Reshaping a nanobody against NifQ

The target is NifQ, a nitrogen fixation protein from Pseudomonadota. The site takes in a helix, the loop and strand that follow it, and part of another helix nearby. The binder is a nanobody of 120 residues, with binding loops called CDR1, CDR2 and CDR3.

Target sequence: MSDADLLLRREELQQRILAHARGQANDALLAKMLASRALGLGELPSDLGLGMAGFAAMLERHFPGLRWSLEDDARHADRYAELEELVALMLEHVATPDIEVVAMARIVAAACMGGNHLWEDLGLWKRADLTELMTRNFPALAEKNNRDMKWKKFLYKQLCLREGIYICRAPSCEVCADYAKCFEPKE

Starting nanobody: QVQLVETGGGLVQAGGSLRLSCAASGNNASSYAIGWFRQAPGKQRELVAAIGPGGVELYADSVKGRFTISRDNTKGSVYLQMNSLKPEDTAVYYCAAFNPRYGFDNPDYWGRGTQVTVSS

The predicted pose of the binder on its target:
Amino acid sequence: MSDADLLLRREELQQRILAHARGQANDALLAKMLASRALGLGELPSDLGLGMAGFAAMLERHFPGLRWSLEDDARHADRYAELEELVALMLEHVATPDIEVVAMARIVAAACMGGNHLWEDLGLWKRADLTELMTRNFPALAEKNNRDMKWKKFLYKQLCLREGIYICRAPSCEVCADYAKCFEPKE
Amino acid sequence: QVQLVETGGGLVQAGGSLRLSCAASGNNASSYAIGWFRQAPGKQRELVAAIGPGGVELYADSVKGRFTISRDNTKGSVYLQMNSLKPEDTAVYYCAAFNPRYGFDNPDYWGRGTQVTVSS
Repeated sequence: MSDADLLLRREELQQRILAHARGQANDALLAKMLASRALGLGELPSDLGLGMAGFAAMLERHFPGLRWSLEDDARHADRYAELEELVALMLEHVATPDIEVVAMARIVAAACMGGNHLWEDLGLWKRADLTELMTRNFPALAEKNNRDMKWKKFLYKQLCLREGIYICRAPSCEVCADYAKCFEPKE
Repeated sequence: QVQLVETGGGLVQAGGSLRLSCAASGNNASSYAIGWFRQAPGKQRELVAAIGPGGVELYADSVKGRFTISRDNTKGSVYLQMNSLKPEDTAVYYCAAFNPRYGFDNPDYWGRGTQVTVSS
């Protein structure tokens, strides 16, 4: 299958998912991630990191009546403690977490286990989609990352600072070869 | 509390069909997602299909196109229509209820199970 064919199929699948949408703010982003995962794109597990019950609940909130198949996917299961630390970090920056923000935090944390840019591992279609996701769901964190640092580096940096540890636990240490650039302003 | 009672299990030849029924009763039973799980000897219990109160249908990839889950809100029953049965579908089938609010992979209530045996 060519890359152009794959992108077209992804768009078609997103539209079929959105046909079930209730018009909620995260519908389009979730549909993109679901479409990408169904086509083997990104690094999210089949249930997006929500577990079977949480995944079903998310589908019920956003895409009632959707028919979906769930693969047996244990991706990143050995990193569950790291995932929980990332979720806790993100939720500390939310004054009143609700079920939607908790779900979004778990999805983002699961994608952090991948080895690419966060927007790619989420199965989003461009960097701007990740900016929209973070600004909408985690505005306080987005304000802290006002220097346009790559989101995985930013999140792991915040986790290390909270624990008082210099060394970042990022999965791709080689992308930190020029570590000082993570702290330089873009402006 | 939600109570779940499975019926419809039995012995069937490969290629045949069975319909399992899960009668769900109790306070707020209609607000739960209902799922069918199965466990073959020596294997982990696995999801087969689930149906939510808003009509979402979720299927294991191994049964897609062969099994259909449905819900009768007037009777409080959930059905699993199993077609084109294979010997590997042999297992004890359990009905389970999920509270969708908690977002964890941990059903709140389980039925006692019903045996399905598919002979070659």

Every structure and outcome here is computed from models of the binding interface rather than measured. Residues are numbered sequentially along each chain, not by an antibody scheme. Each mutant is compared with the current lead, the best design so far.

Q: How does the mutant with leucine in place of Gly52, in CDR2, stack up against the starting design?

A: Ahead on predicted binding, so it becomes the current lead. Glycine only grazes target Glu60, whereas leucine packs against target Ala56 and Glu60, probably filling space beside the helix. Elsewhere, binder Lys64 and Phe104 gain contacts, while binder Leu47, Leu58 and Phe98 give some up.

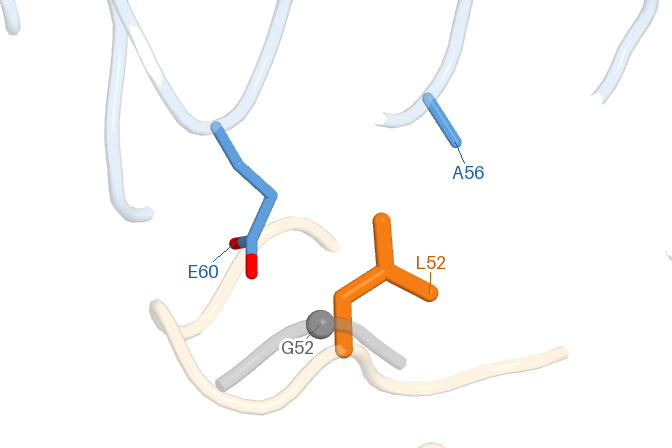
Leucine (orange) in place of Gly52 (gray), with target Ala56 and Glu60 (blue). Dashes in these pictures mark polar contacts in a single prediction; the text follows the consensus of the predictions, so the two can differ.

Q: Should alanine in place of Val56, in CDR2, make the nanobody bind worse than the current lead?

A: Yes, far worse in the prediction, so valine stays. It rests against target Leu59, Glu60 and Pro64, and its backbone hydrogen bonds to Glu60. The mutant cannot be placed reliably on the target, suggesting that this particular design depends on those contacts.

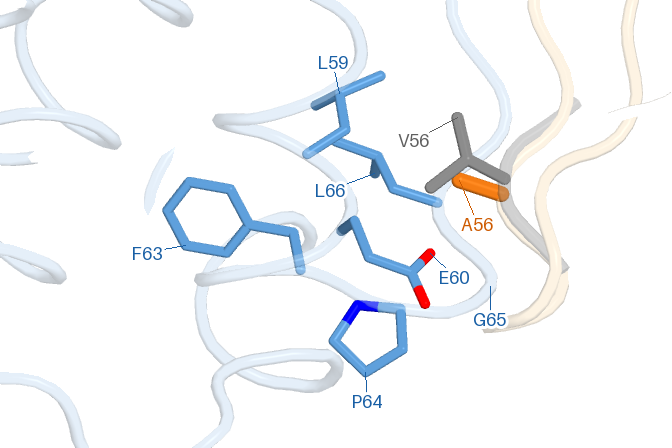
Alanine in place of Val56, with target Leu59, Glu60 and Phe63 through Leu66.

Q: If we put isoleucine in place of Leu58, in CDR2, should we expect improvement?

A: No, expect a decline, and leucine stays. It packs against target Leu70, while isoleucine only brushes target Ala56, Trp68 and Leu70. Both are hydrophobic and equal in size, so the likely issue is shape: isoleucine branches closer to the backbone.

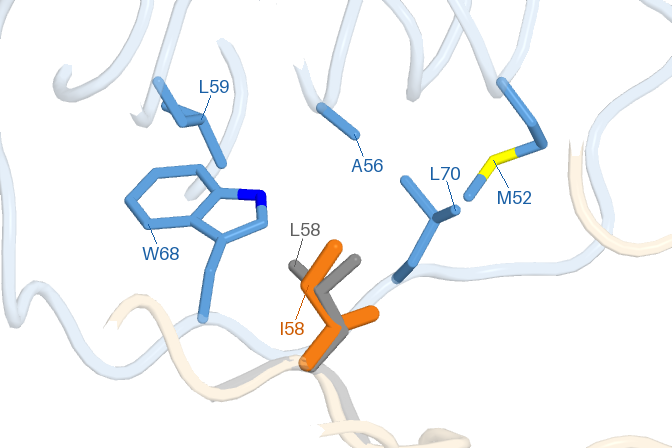
Isoleucine in place of Leu58, with target Met52, Ala56, Leu59, Trp68 and Leu70.

Q: With glycine in place of Asn106, in CDR3, is binding tightened or loosened?

A: Tightened, by the look of the model, and this mutant becomes the current lead. Asparagine has no steady contact and glycine only skims target Ala53, so the benefit is probably indirect, perhaps through a more flexible loop. Binder Phe37 and Leu47 now meet target Met52, and binder Leu58 meets target Phe55. Meanwhile, target Glu60 loses its hydrogen bonds to the backbone of binder Gly55 and Val56, along with its packing against that valine.

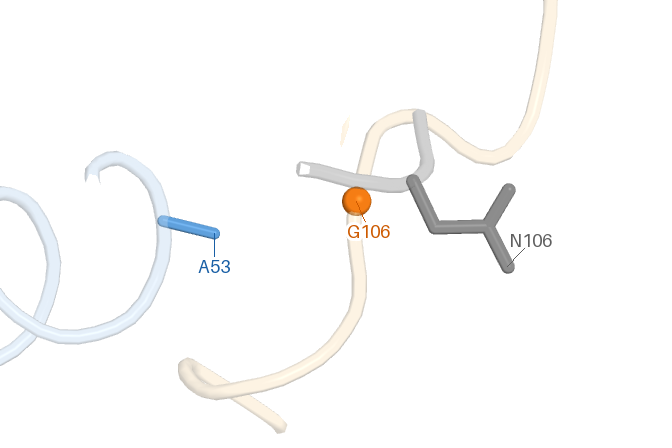
Glycine in place of Asn106, with the two binders superimposed and target Ala53 shown.

Q: Does alanine in place of Val56 strengthen binding in this new background?

A: Yes, it strengthens predicted binding and is carried forward. Valine here touches target Leu59 and Pro64. Alanine keeps only Leu59, but binder Pro53 and Pro100 settle against target Glu60. The sole difference from the earlier attempt is binder Gly106. With valine already disengaged from Glu60, a smaller side chain may let the loops sit closer. A mutation's effect can depend on a residue in another loop.

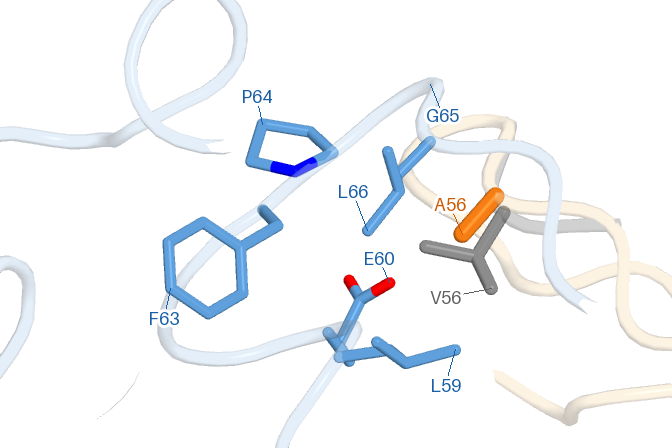
Alanine in place of Val56, with target Leu59, Glu60, Phe63, Pro64, Gly65 and Leu66.

Q: Plainly, does lysine in place of Leu58 help or harm?

A: It harms predicted binding badly and is dropped. Leucine now nestles against target Phe55, Trp68 and Leu70, whereas the mutant has no dependable bound position. Burying a charge in this oily patch is the likely cost.

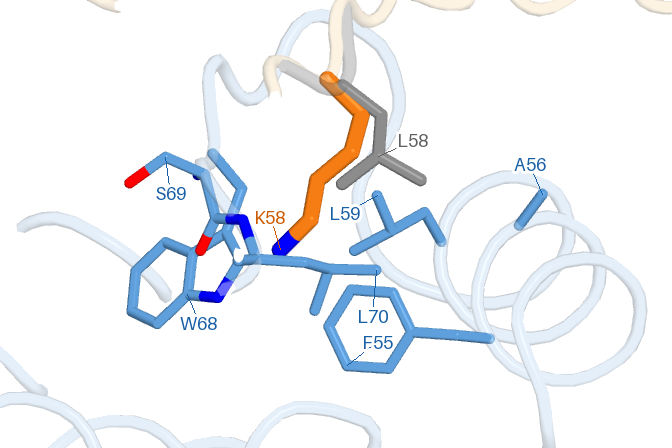
Lysine in place of Leu58, superimposed, with target residues including Phe55, Trp68 and Leu70.

Q: How does glutamate in place of Tyr102, in CDR3, stack up against the current lead?

A: Roughly level on predicted binding, so the lead is unchanged. Either side chain only grazes target Ile99, although binder Pro100 loses contact with target Ala57. This position seems peripheral enough to accept a charge.

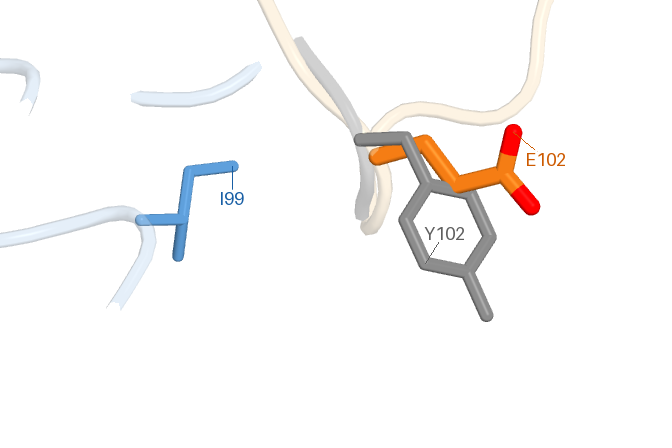
Glutamate in place of Tyr102, with target Ile99.

Q: Should the mutant with asparagine in place of Phe98, in CDR3, bind worse?

A: Yes, it is expected to bind far worse, so phenylalanine stays. The ring lies against target Met52 and Ala56, while the smaller, polar asparagine makes no lasting contact. Binder Pro100 also loses target Ala57, and binder Phe104 loses target Val102 and Ala103. The ring may both cover a hydrophobic surface and brace CDR3.

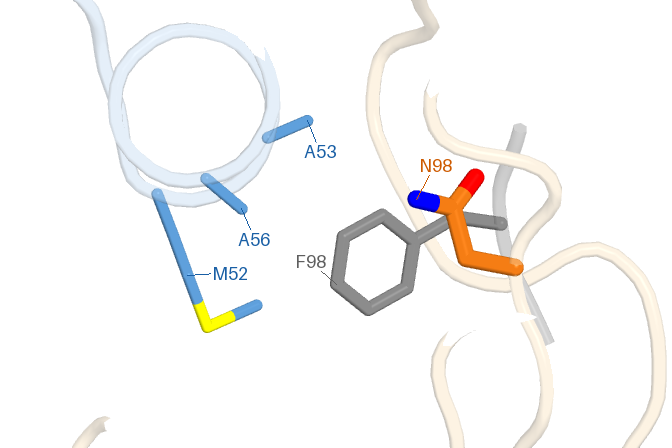
Asparagine in place of Phe98, with target Met52, Ala53 and Ala56.

Q: If we introduce aspartate in place of Gly103, in CDR3, should the binder improve?

A: No, expect a decline, and glycine is kept. Its backbone hydrogen bonds to that of target Gly54. Aspartate loses this bond and merely brushes target Ala53 and Gly54, while binder Phe104 slips off target Ala103. Such a close approach probably leaves little room for a side chain.

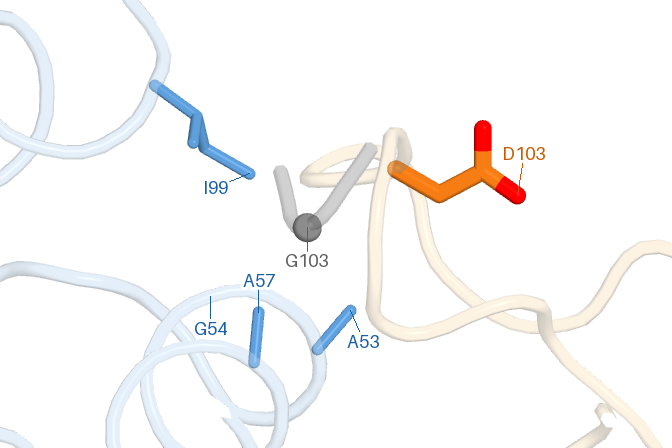
Aspartate in place of Gly103, with target Ala53, Gly54, Ala57 and Ile99.

Q: With isoleucine in place of Arg101, in CDR3, does binding tighten or loosen?

A: It loosens greatly in the prediction, so arginine stays. Both residues make only glancing contact with target Ile99. Binder Ala56 picks up target Gly65 and binder Pro100 loses target Ala57, but that loss also occurs harmlessly with glutamate at binder position 102. The contacts do not explain this drop.

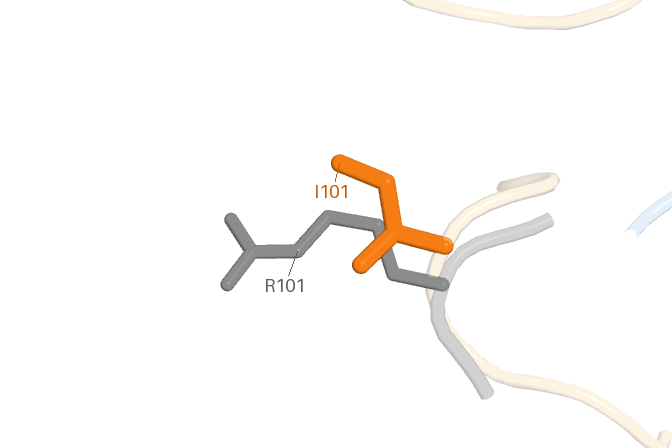
Isoleucine in place of Arg101, with no target residue near enough to draw.

Q: Does isoleucine in place of the binder's Ala56 strengthen binding?

A: No, computed binding gets much weaker, and alanine stays. Alanine touches just target Leu59, while isoleucine also reaches Glu60, Phe63, Pro64 and Gly65. Nearby, binder Leu58 gains target Leu59 but loses target Leu70. The added bulk may push CDR2 out of position, so more contact need not mean a better fit.

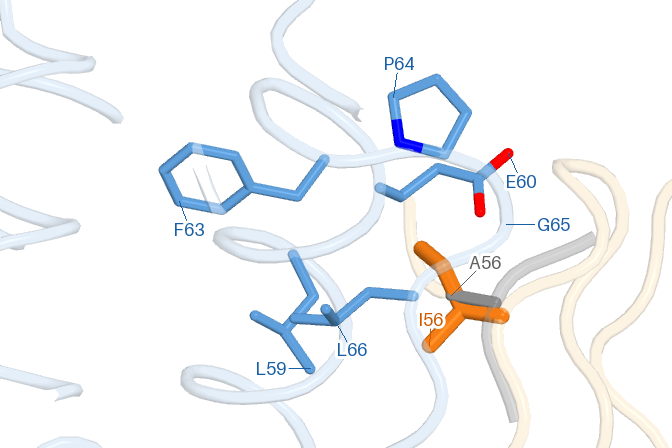
Isoleucine in place of binder Ala56, with target Leu59, Glu60 and Phe63 through Leu66.

Q: Does aspartate in place of Pro100, in CDR3, help or harm?

A: It harms modelled binding severely and is discarded. Proline sits against target Ala57 and Glu60, and the mutant yields no trustworthy bound arrangement. A negative charge beside that glutamate is plausibly repelled.

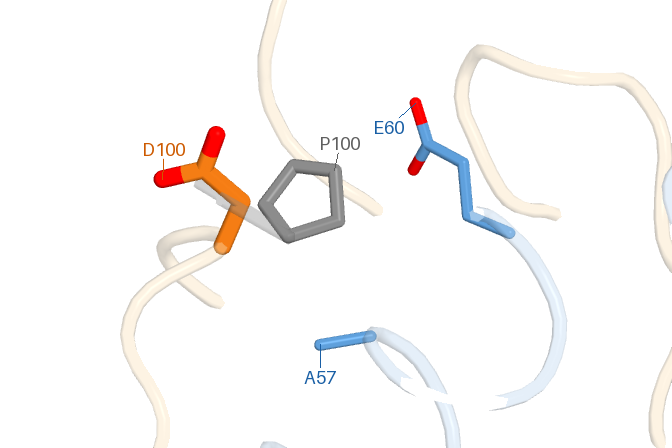
Aspartate in place of Pro100, with target Ala57 and Glu60.

Q: How does proline in place of Leu58 compare with the current lead?

A: Far behind on predicted binding, so leucine remains. Its fit against target Phe55, Trp68 and Leu70 gives way to an uncertain placement of the whole nanobody. In the lead, binder Glu57 and Tyr59 pair backbone to backbone with the target strand, and a proline between them probably distorts that pairing.

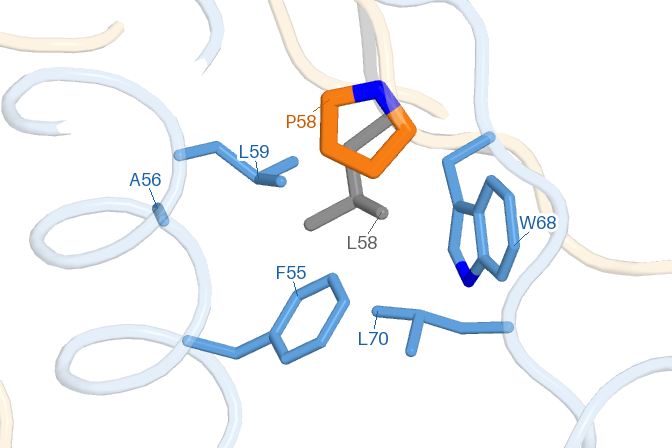
Proline in place of Leu58, with target Phe55, Ala56, Leu59, Trp68 and Leu70.

Q: Should lysine in place of the binder's Gly54, in CDR2, make binding worse?

A: No, it is predicted to be about the same, and the lead stands. The backbone hydrogen bonds to target Glu60 and Gly65 survive. Lysine adds packing against target Glu60 and Pro64 but brings its positive charge near target Arg22, and these effects may cancel.

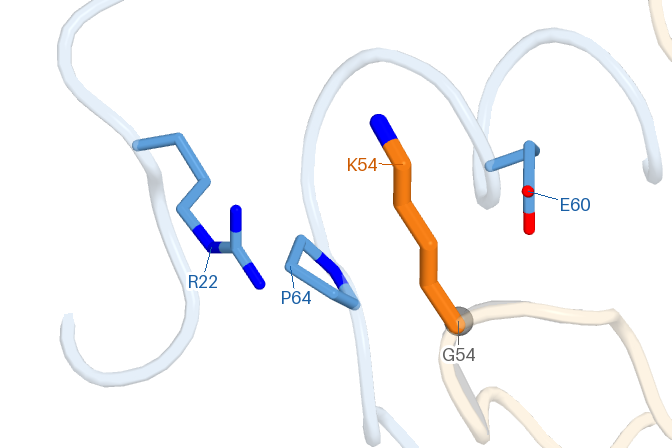
Lysine in place of binder Gly54, with target Arg22, Glu60 and Pro64.

Q: If we put leucine in place of Pro100, should we expect a better binder?

A: No, expect no meaningful change, so proline stays. Leucine keeps the contacts with target Ala57 and Glu60 and adds target Ala56, which binder Phe98 lets go. Binder Ala56 also gains target Gly65. Set beside the aspartate mutant, this suggests that nonpolar character matters more here than proline's ring.

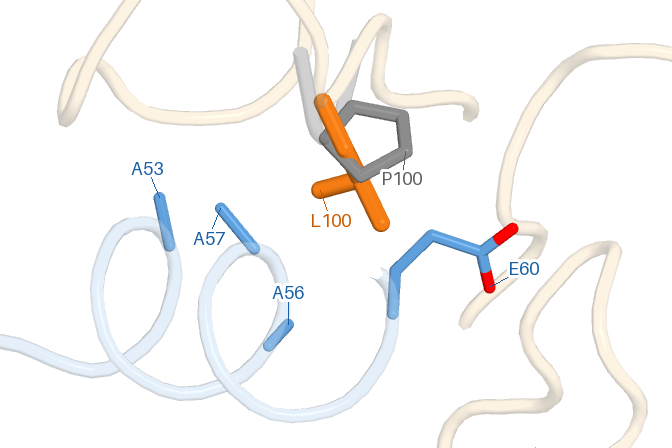
Leucine in place of Pro100, with target Ala53, Ala56, Ala57 and Glu60.

Q: With leucine in place of Pro53, in CDR2, is binding tightened or loosened?

A: Loosened, according to the prediction, and proline is kept. Its packing against target Glu60 is replaced by a backbone hydrogen bond to the same residue, and binder Phe98 loses target Met52. Proline's rigidity may help hold this loop in shape.

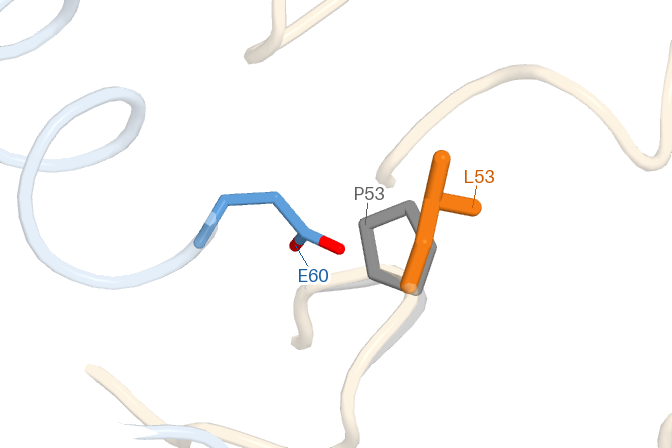
Leucine in place of Pro53, with target Glu60.

The best design overall carries leucine in place of Gly52, alanine in place of Val56 and glycine in place of Asn106. It is predicted to bind far better than the starting nanobody, and its interface is modelled with confidence.

Final nanobody: QVQLVETGGGLVQAGGSLRLSCAASGNNASSYAIGWFRQAPGKQRELVAAILPGGAELYADSVKGRFTISRDNTKGSVYLQMNSLKPEDTAVYYCAAFNPRYGFDGPDYWGRGTQVTVSS

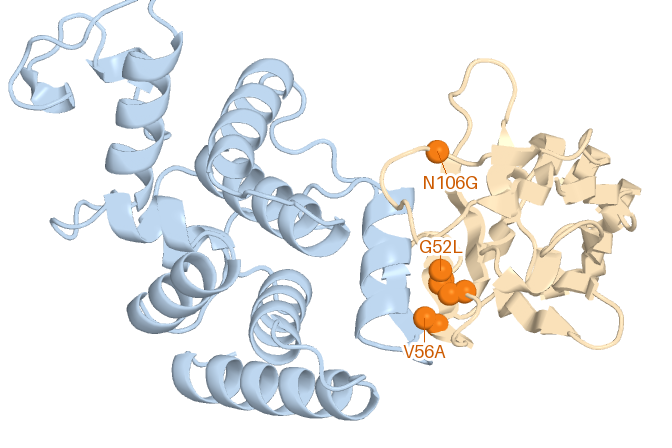
The final complex, with the target pale blue, the binder pale orange and the mutated side chains as orange spheres.

So what does NifQ want from a binder? The predictions favor backbone pairing with its exposed strand, through binder Glu57, Tyr59 and Asp61, with a salt bridge from Glu57 to target Arg67. At binder position 58 they favor leucine against the hydrophobic patch of target Phe55, Trp68 and Leu70, and disfavor isoleucine, lysine and proline.

Along the helix, they favor nonpolar binder residues: leucine at 52, proline at 53, phenylalanine at 98, and proline or leucine at 100. Framework Phe37 and Leu47 cover target Met52, while binder Phe104 reaches the neighboring helix. Small residues matter too, with glycine preferred at binder positions 103 and 106, and alanine at 56 only once Gly106 is present.

Binder positions 54 and 102 tolerate the charged residues tried, without gain. The predictions argue against aspartate at 100 or 103, asparagine at 98, leucine at 53, isoleucine at 56, and isoleucine in place of Arg101, even though that arginine scarcely meets the target.